The target was a putative pterin-4-alpha-carbinolamine dehydratase from Spirochaetaceae.

Target sequence: MDKLHMQQCKPCRGDEPALTQDEIELFLEQVPAWKLYQAQEGPRITRGFSFDDFSQALSFTDRVGQLAEQQGHHPRITTEWGKVEVSWWTHKISGLHTNDFIMASRTDKLYDEFSGAAS

Starting nanobody, numbered sequentially along the chain: QVQLQESGGGLEQPGGSLRLSCATSGVTLSSANTGWYRQAPGKQRELVATFRRRRGIKYADFVEGRFTISRDNAKNTVYLQMNGLRPEDTAVYYCHALVVESRRLIYDHYWGQGTQVTVSS

A model of the two together, with the target as the first chain:
């Protein structure tokens, strides 16, 4: 599979087949900091991001939100002092779609740029 | 509990060789994805090579045939033979396992503490 952060999200049809276990494993190779877990409505992927204070955490939250708007695919974001947790899943299929891994990879890239700019 | 411990890093000259070892416990190597990632200063952690439990071996493009991953299931050990080392191979190398329980859809990443590989410029 090609690099995820270079890909664009595509509209998800409700009748698309679920990702196979092999596909999930291949995607997780590219986003090794993300954890897959079973939520009540299906699987999600999540990652926590660390910051020095709440102001930085809130700024990162805004950047993730802008990315979500640009790509037309939206996450759950939880913002705390020094921490942001981002979760991706696809509501239409109550689970994971390629878009979720694309967005996870883009979120990772965003964090690296955010942390590098803050130094 | 899954534990991973790397060894075999060090300082080499360009064109040199190193062999990394990863002692594993709490994981059955044939039933997990196991391999190596690396992280250079200022860069993201990136795949080097992995045994995929269902698809065989994958090498990153930058490996260009210079590295060989192998394993000894009886010793629970994964190896990375690194030949033709270049200064850009300088990084911390991490042993990695993706443990999958397919009936419960559980996918857990595990990491060792890393071993430094430095190739002089």
């Amino acid at each position: 599979m090609d690099k995820l952060h270079m890909q664009q999200c595509k509209p998800c049809r409700g009748d698309e087949p679920a990702l196979t276990q092999d596909e999930i494993e291949l995607f997780l190779e590219q986003v090794p900091a993300w954890k897959l877990y079973q939520a009540q409505e299906g699987p999600r992927i999540t990652r926590g991001f660390s910051f020095d204070d709440f102001s930085q955490a809130l700024s990162f939250t805004d950047r993730v939100g802008q990315l979500a708007e640009q790509q037309g695919h939206h996450p759950r974001i939880t913002t705390e002092w020094g921490k942001v947790e981002v979760s991706w899943w696809t509501h239409k299929i109550s689970g994971l779609h390629t878009n979720d891994f694309i967005m996870a990879s883009r979120t990772d890239k965003l964090y690296d740029e955010f942390s590098g700019a803050a130094s | 509990q899954v534990q991973l411990q790397e060894s075999g890093g060090g300082l080499e000259q360009p064109g040199g060789s190193l062999r990394l070892s990863c002692a594993t416990s709490g994981v059955t190597l044939s039933s997990a994805n196991t391999g190596w990632y690396r992280q250079a200063p200022g860069k993201q952690r990136e795949l080097v090579a992995t045994f995929r439990r269902r698809r065989g071996i994958k090498y990153a493009d930058f490996v260009e045939g210079r590295f060989t991953i192998s394993r000894d299931n009886a010793k629970n050990t994964v190896y990375l033979q690194m030949n033709g080392l270049r200064p850009e191979d300088t990084a911390v190398y991490y042993c990695h396992a993706l443990v999958v329980e397919s009936r419960r859809l559980i996918y857990d990443h595990y990491w060792g503490q890393g071993t430094q590989v430095t190739v002089s410029s």

All structures and binding outcomes described here came from computation, and none was measured experimentally.

The first mutant, L98→I + Y107→E, was far inferior to the starting nanobody by the score. In CDR3, L98 had packed against target E25 and L28, and Y107 against target I24, E25, L28 and L36. The mutant could not be placed reliably. A carboxylate probably suited this largely nonpolar, partly acidic patch poorly, although the two substitutions were not separated.

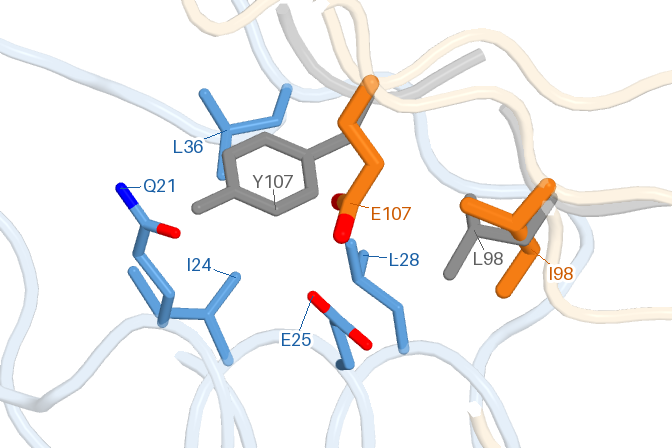
Y107→E + L98→I overlaid on the earlier pose near target I24, E25, L28 and L36, with old side chains gray, new ones orange and target residues blue. Here and below, any dashes link polar atoms that lie close in one sampled model; the text follows the consensus of the predictions, so the two can differ.

With N33→R + R54→H, predicted affinity fell sharply. N33 in CDR1 had hydrogen-bonded to target E25, while R54 in CDR2 had hydrogen-bonded to target Q21 and formed a salt bridge with target D22. No dependable pose emerged. Histidine is shorter than arginine and mostly neutral, and the new arginine may have been too large for position 33.

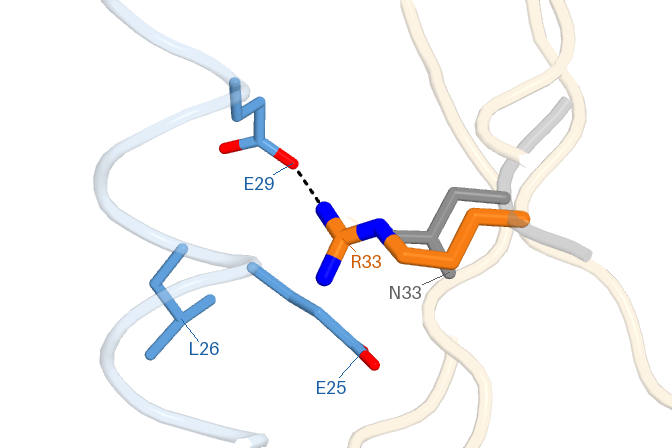
N33→R beside target E25, L26 and E29.

R52→S + H109→Q was predicted to be very harmful. R52 had packed on target L26 and paired with target E29, whereas serine only grazed target E25. In CDR3, Q109 kept the histidine's packing on target L28 and P32 and added hydrogen bonds to the backbone of target L28, V31 and W34. Elsewhere, binder R55 took up the E29 salt bridge and W111 bonded to the target P32 backbone, but binder Q44 and L98 lost some packing. The gains apparently did not offset the losses.

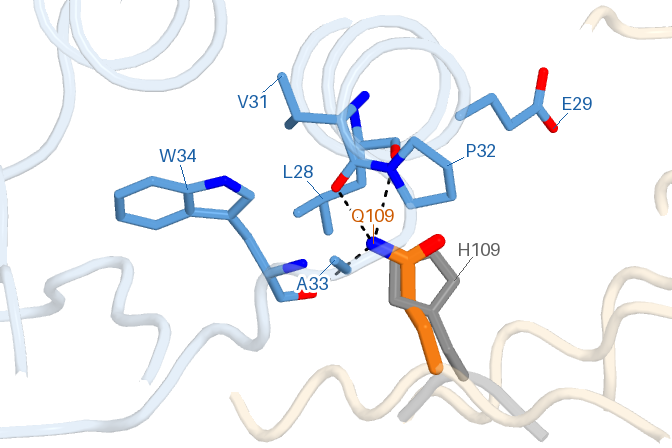
H109→Q with target L28, V31, P32 and W34.

The CDR3 pair L105→P + Y107→D was expected to hurt badly. L105 had rested on target Q38, and no credible complex was obtained to show what replaced that contact. Proline restricts the backbone and lacks an amide hydrogen, while aspartate again exchanged the broad ring at 107 for a negative charge. Either could have been responsible.

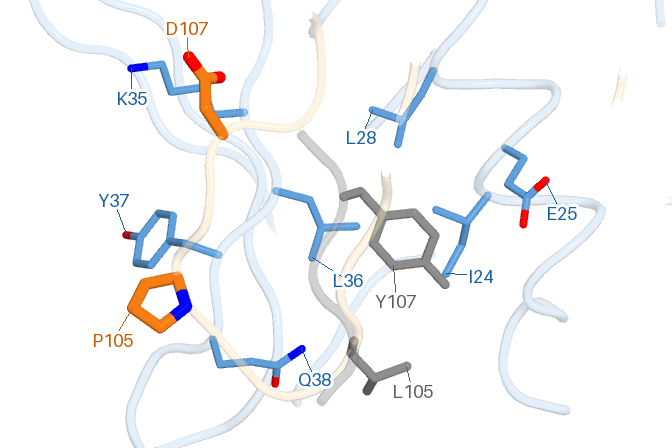
Y107→D + L105→P overlaid on the earlier pose near target L28, L36 and Q38.

R52→M alone was much inferior by the score and left the binding mode unresolved. Methionine could in principle have packed on target L26, but it could not form a salt bridge with target E29. A long nonpolar side chain thus seemed insufficient here.

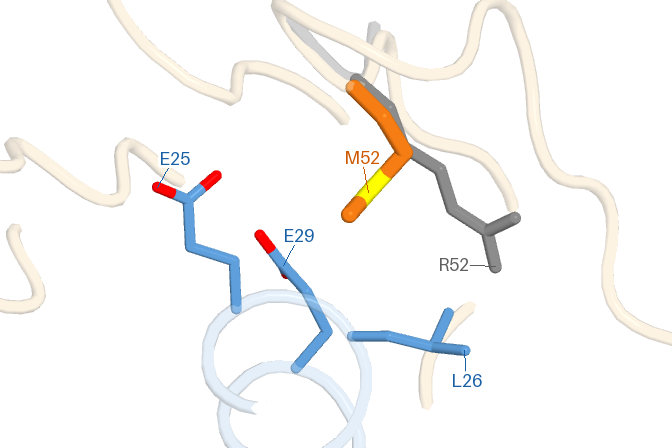
R52→M near target E25, L26 and E29.

R52→K also caused a steep fall in predicted affinity, with no reliable pose. Because lysine retained the positive charge, the serine, methionine and lysine results together suggested a need for arginine itself. Its reach and flat guanidinium group may have let it engage target E29 while lying against target L26.

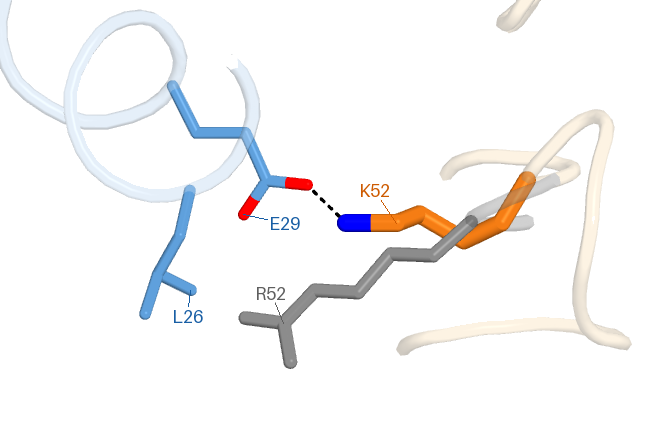
R52→K near target L26 and E29.

S102→E, in CDR3, was predicted to be helpful and replaced the starting nanobody as the current lead. Serine had hydrogen-bonded to target Q21 through its backbone. Glutamate kept that bond and also packed against Q21, as binder Y107 now did. The benefit plausibly came from fuller coverage of Q21, since no salt bridge was gained.

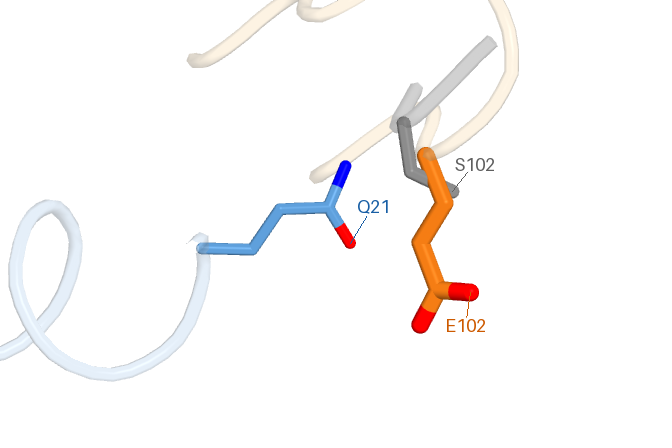
S102→E next to target Q21.

Predicted affinity rose with R103→E + Y107→I, and both substitutions joined E102 in the current lead. Neither residue at 103 touched the target consistently. I107 gave up the tyrosine's contacts with target I24 and E25, kept those with target Q21, L28 and L36, and formed a backbone-to-backbone hydrogen bond with L36. Binder L105 made a similar bond with target Q38 and packed against it, and binder D108 packed on target K35. Around target E25, binder N33 lost its hydrogen bond and R53 and V100 their packing. The smaller, β-branched isoleucine may have helped CDR3 lie along the target strand, but a contribution from E103 could not be excluded.

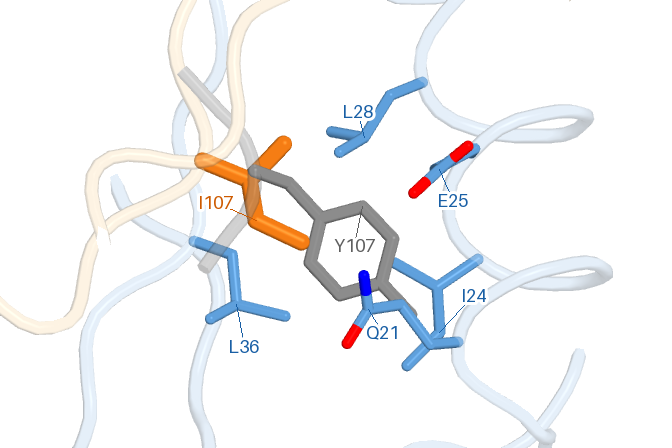
Y107→I among target Q21, I24, E25, L28 and L36.

D108→E + H109→F was far inferior to the current lead by the score, and its placement was uncertain. D108 had lain against target K35. H109 had packed on target L28 and P32 and, in this lead, hydrogen-bonded to the backbone of target L28 and W34. A phenyl ring cannot make such bonds, and the longer glutamate may also have fitted poorly.

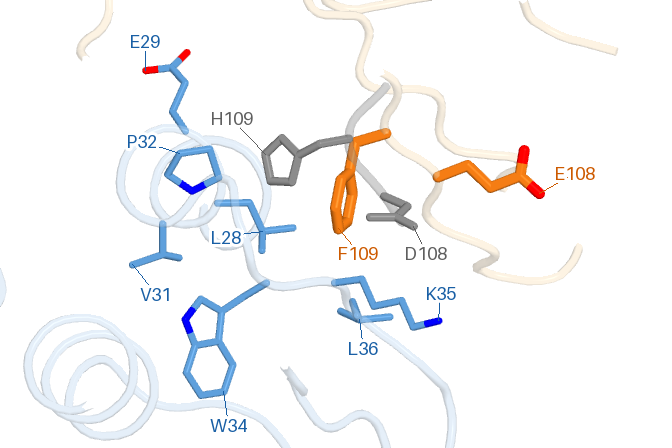
H109→F + D108→E overlaid on the earlier pose near target L28, P32, W34 and K35.

On its own, D108→W was predicted to be severely harmful. No trustworthy pose was found once a bulky indole replaced the small acid beside target K35. Crowding or the loss of a favorable charge near the lysine could have explained this.

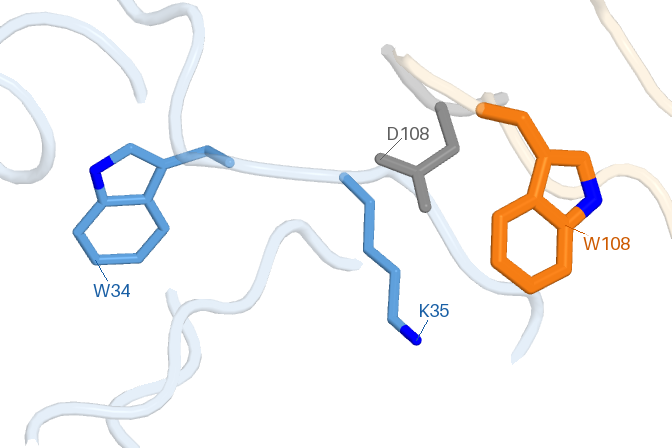
D108→W overlaid on the earlier pose beside target W34 and K35.

R55→A + L98→I lowered predicted affinity substantially. In CDR2, R55 had formed a salt bridge with target D22 and packed on target L26, and alanine made no lasting contact. I98 only brushed target E25 and L28, where leucine had packed, perhaps because isoleucine branches closer to the backbone. Binder R54 paired with D22 and N33 regained its bond to E25, evidently without making up the deficit.

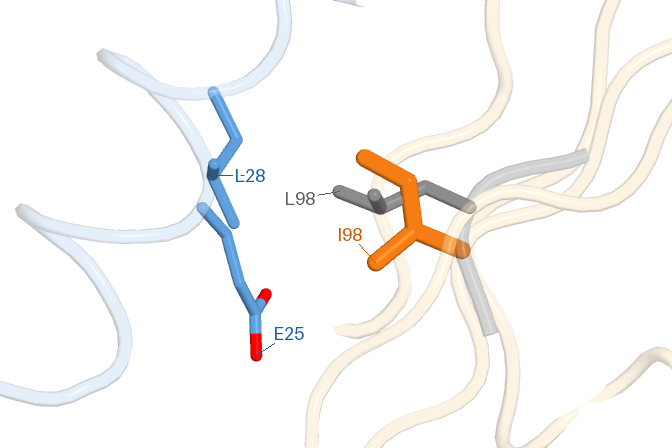
L98→I facing target E25 and L28.

The CDR2 mutant T50→E + R54→S was expected to hurt greatly and could not be positioned with confidence. In the current lead, T50 had only marginal contact with target E29, and R54 with target D22, so lost contacts explained little. Adding an acid and removing a base may instead have weakened the loop's attraction to this acidic helix.

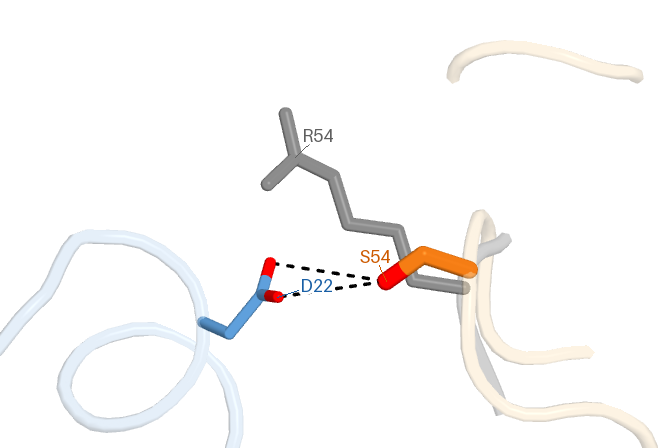
R54→S near target D22.

For R53→M + I107→L, the score showed a much inferior binder, again without a convincing pose. Methionine removed the CDR2 salt bridge between R53 and target E25. Leucine preserved the nonpolar character at 107 but changed the shape presented to target Q21, L28 and L36. The lost charge offered a simple explanation, though leucine was not tested alone.

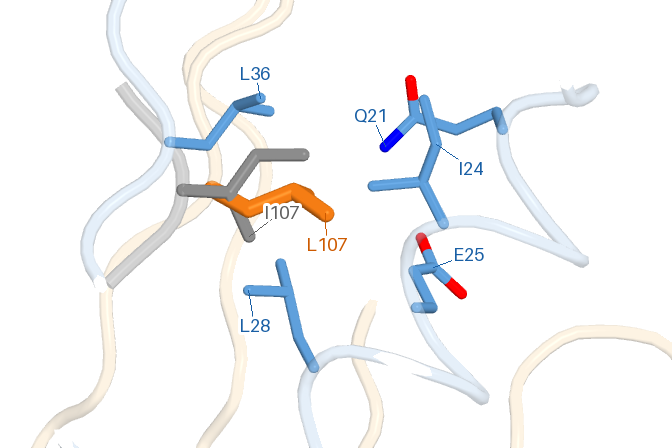
I107→L among target Q21, L28 and L36.

R104→T + L105→G was expected to help, and this CDR3 mutant became the current lead. R104 had made no stable contact, and threonine only grazed target Q38. Glycine lost the leucine's packing and backbone bond with Q38, keeping just a light touch on target L36 and Q38. The contacts did not explain the improvement, which may have reflected a more relaxed loop conformation.

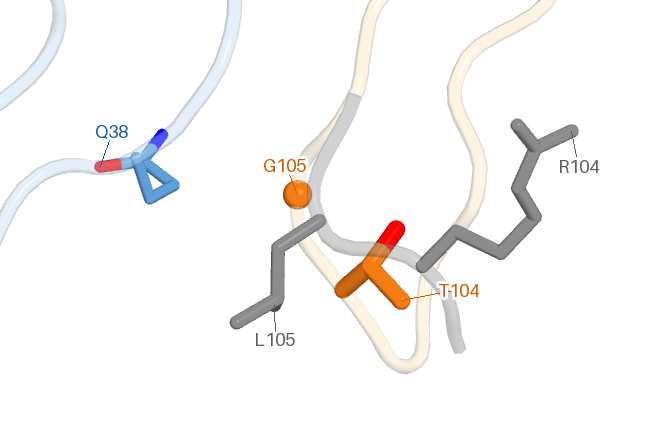
L105→G + R104→T beside target Q38.

Predicted affinity dropped steeply with G105→L + D108→M, for which no reliable complex was modelled. The mutant restored leucine near target Q38 and removed the aspartate that packed on target K35. As leucine at 105 had supported a good pose in earlier leads, methionine was the likelier cause, in keeping with the other replacements of D108.

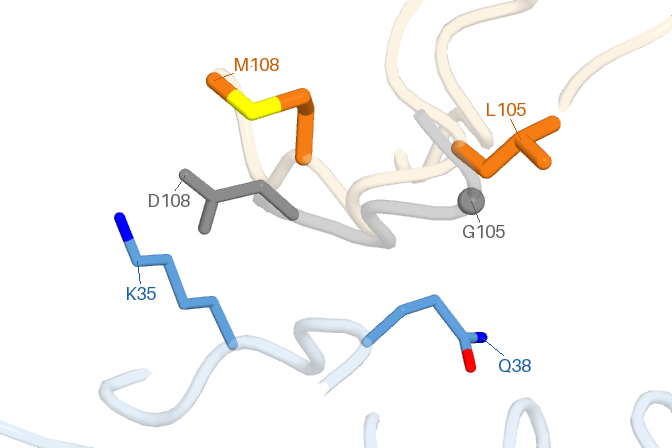
G105→L + D108→M overlaid on the earlier pose near target K35 and Q38.

G105→E + I106→R was predicted to be highly harmful. G105 had skimmed target L36 and Q38, and I106 had packed on target Y37. The nanobody now adopted a different pose, with E105 against target K3, L4 and Q30 and bonded to the L4 backbone, and R106 against target M1 and Q7 and bonded to Q7. The charged side chains may have disfavored the original fit along the strand, and the new contacts did not compensate.

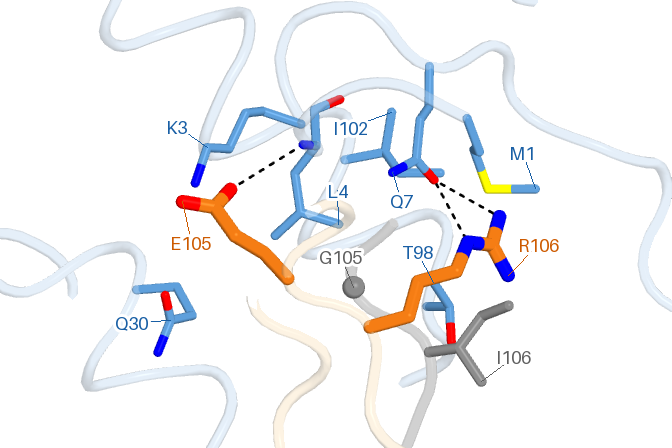
I106→R + G105→E near target M1, K3, L4, Q7 and Q30, with the old binder overlaid on the new pose.

L98→H + I107→D ranked far below the current lead by the score and yielded no credible pose. L98 had packed on target E25 and L28, and I107 on target Q21, L28 and L36. Both substitutions brought polar groups to the surface around L28, probably at the cost of nonpolar packing.

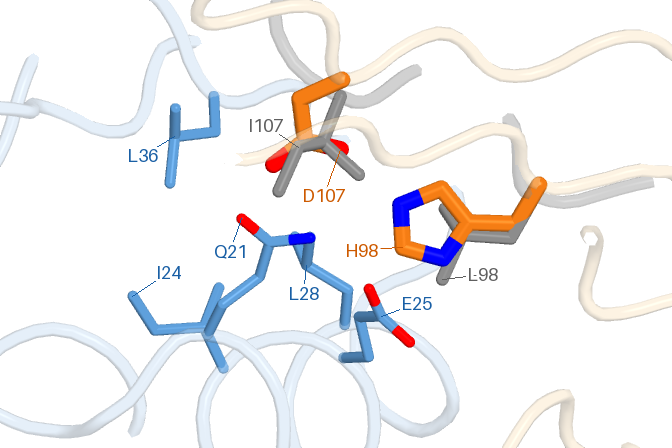
I107→D + L98→H overlaid on the earlier pose near target E25, L28 and L36.

The best design carried S102→E + R103→E + R104→T + L105→G + Y107→I, all in CDR3. It was far superior to the starting nanobody by the score, and its interface was predicted with confidence.

Final sequence: QVQLQESGGGLEQPGGSLRLSCATSGVTLSSANTGWYRQAPGKQRELVATFRRRRGIKYADFVEGRFTISRDNAKNTVYLQMNGLRPEDTAVYYCHALVVEEETGIIDHYWGQGTQVTVSS

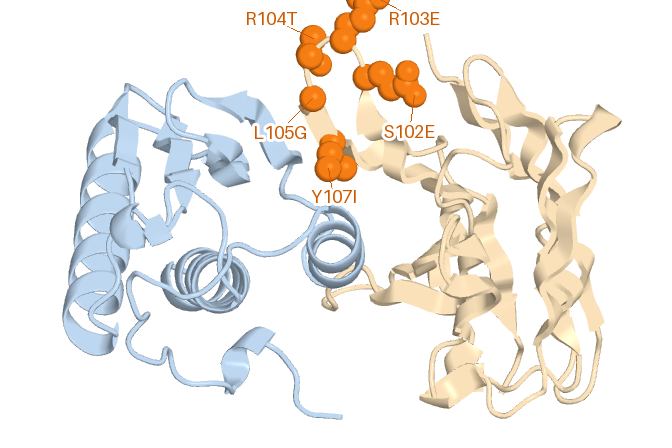
The final complex, with the target pale blue, the binder pale orange and side chains that differ from the start shown as orange spheres.

Overall, the predictions favored a basic CDR2 against the target's acidic helix. Binder R52, R53 and R55 paired with target E29, E25 and D22, respectively, with R54 packing on D22. The evidence was clearest at 52, where even lysine was a poor replacement for arginine.

In CDR3, the predictions favored nonpolar side chains at L98 and I107 over target L28, with I107 also bonding to the target L36 backbone and binder I106 resting on target Y37. They favored a small acid at 108 beside target K35, and histidine at 109, which could both pack and hydrogen-bond to the target backbone. The framework completed the interface, with binder Y37 and W111 on target P32 and binder Q44 bonded to target D112. Positions 102–105 offered room for improvement despite making little contact in the final model.

The changes to avoid, by these predictions, were removing CDR2 arginines, enlarging residue 108, replacing L98, and placing acids at 107 or charges at 105 and 106. Apart from those at 52 and 108, these cautions rested on paired substitutions, so the share of each position remained uncertain.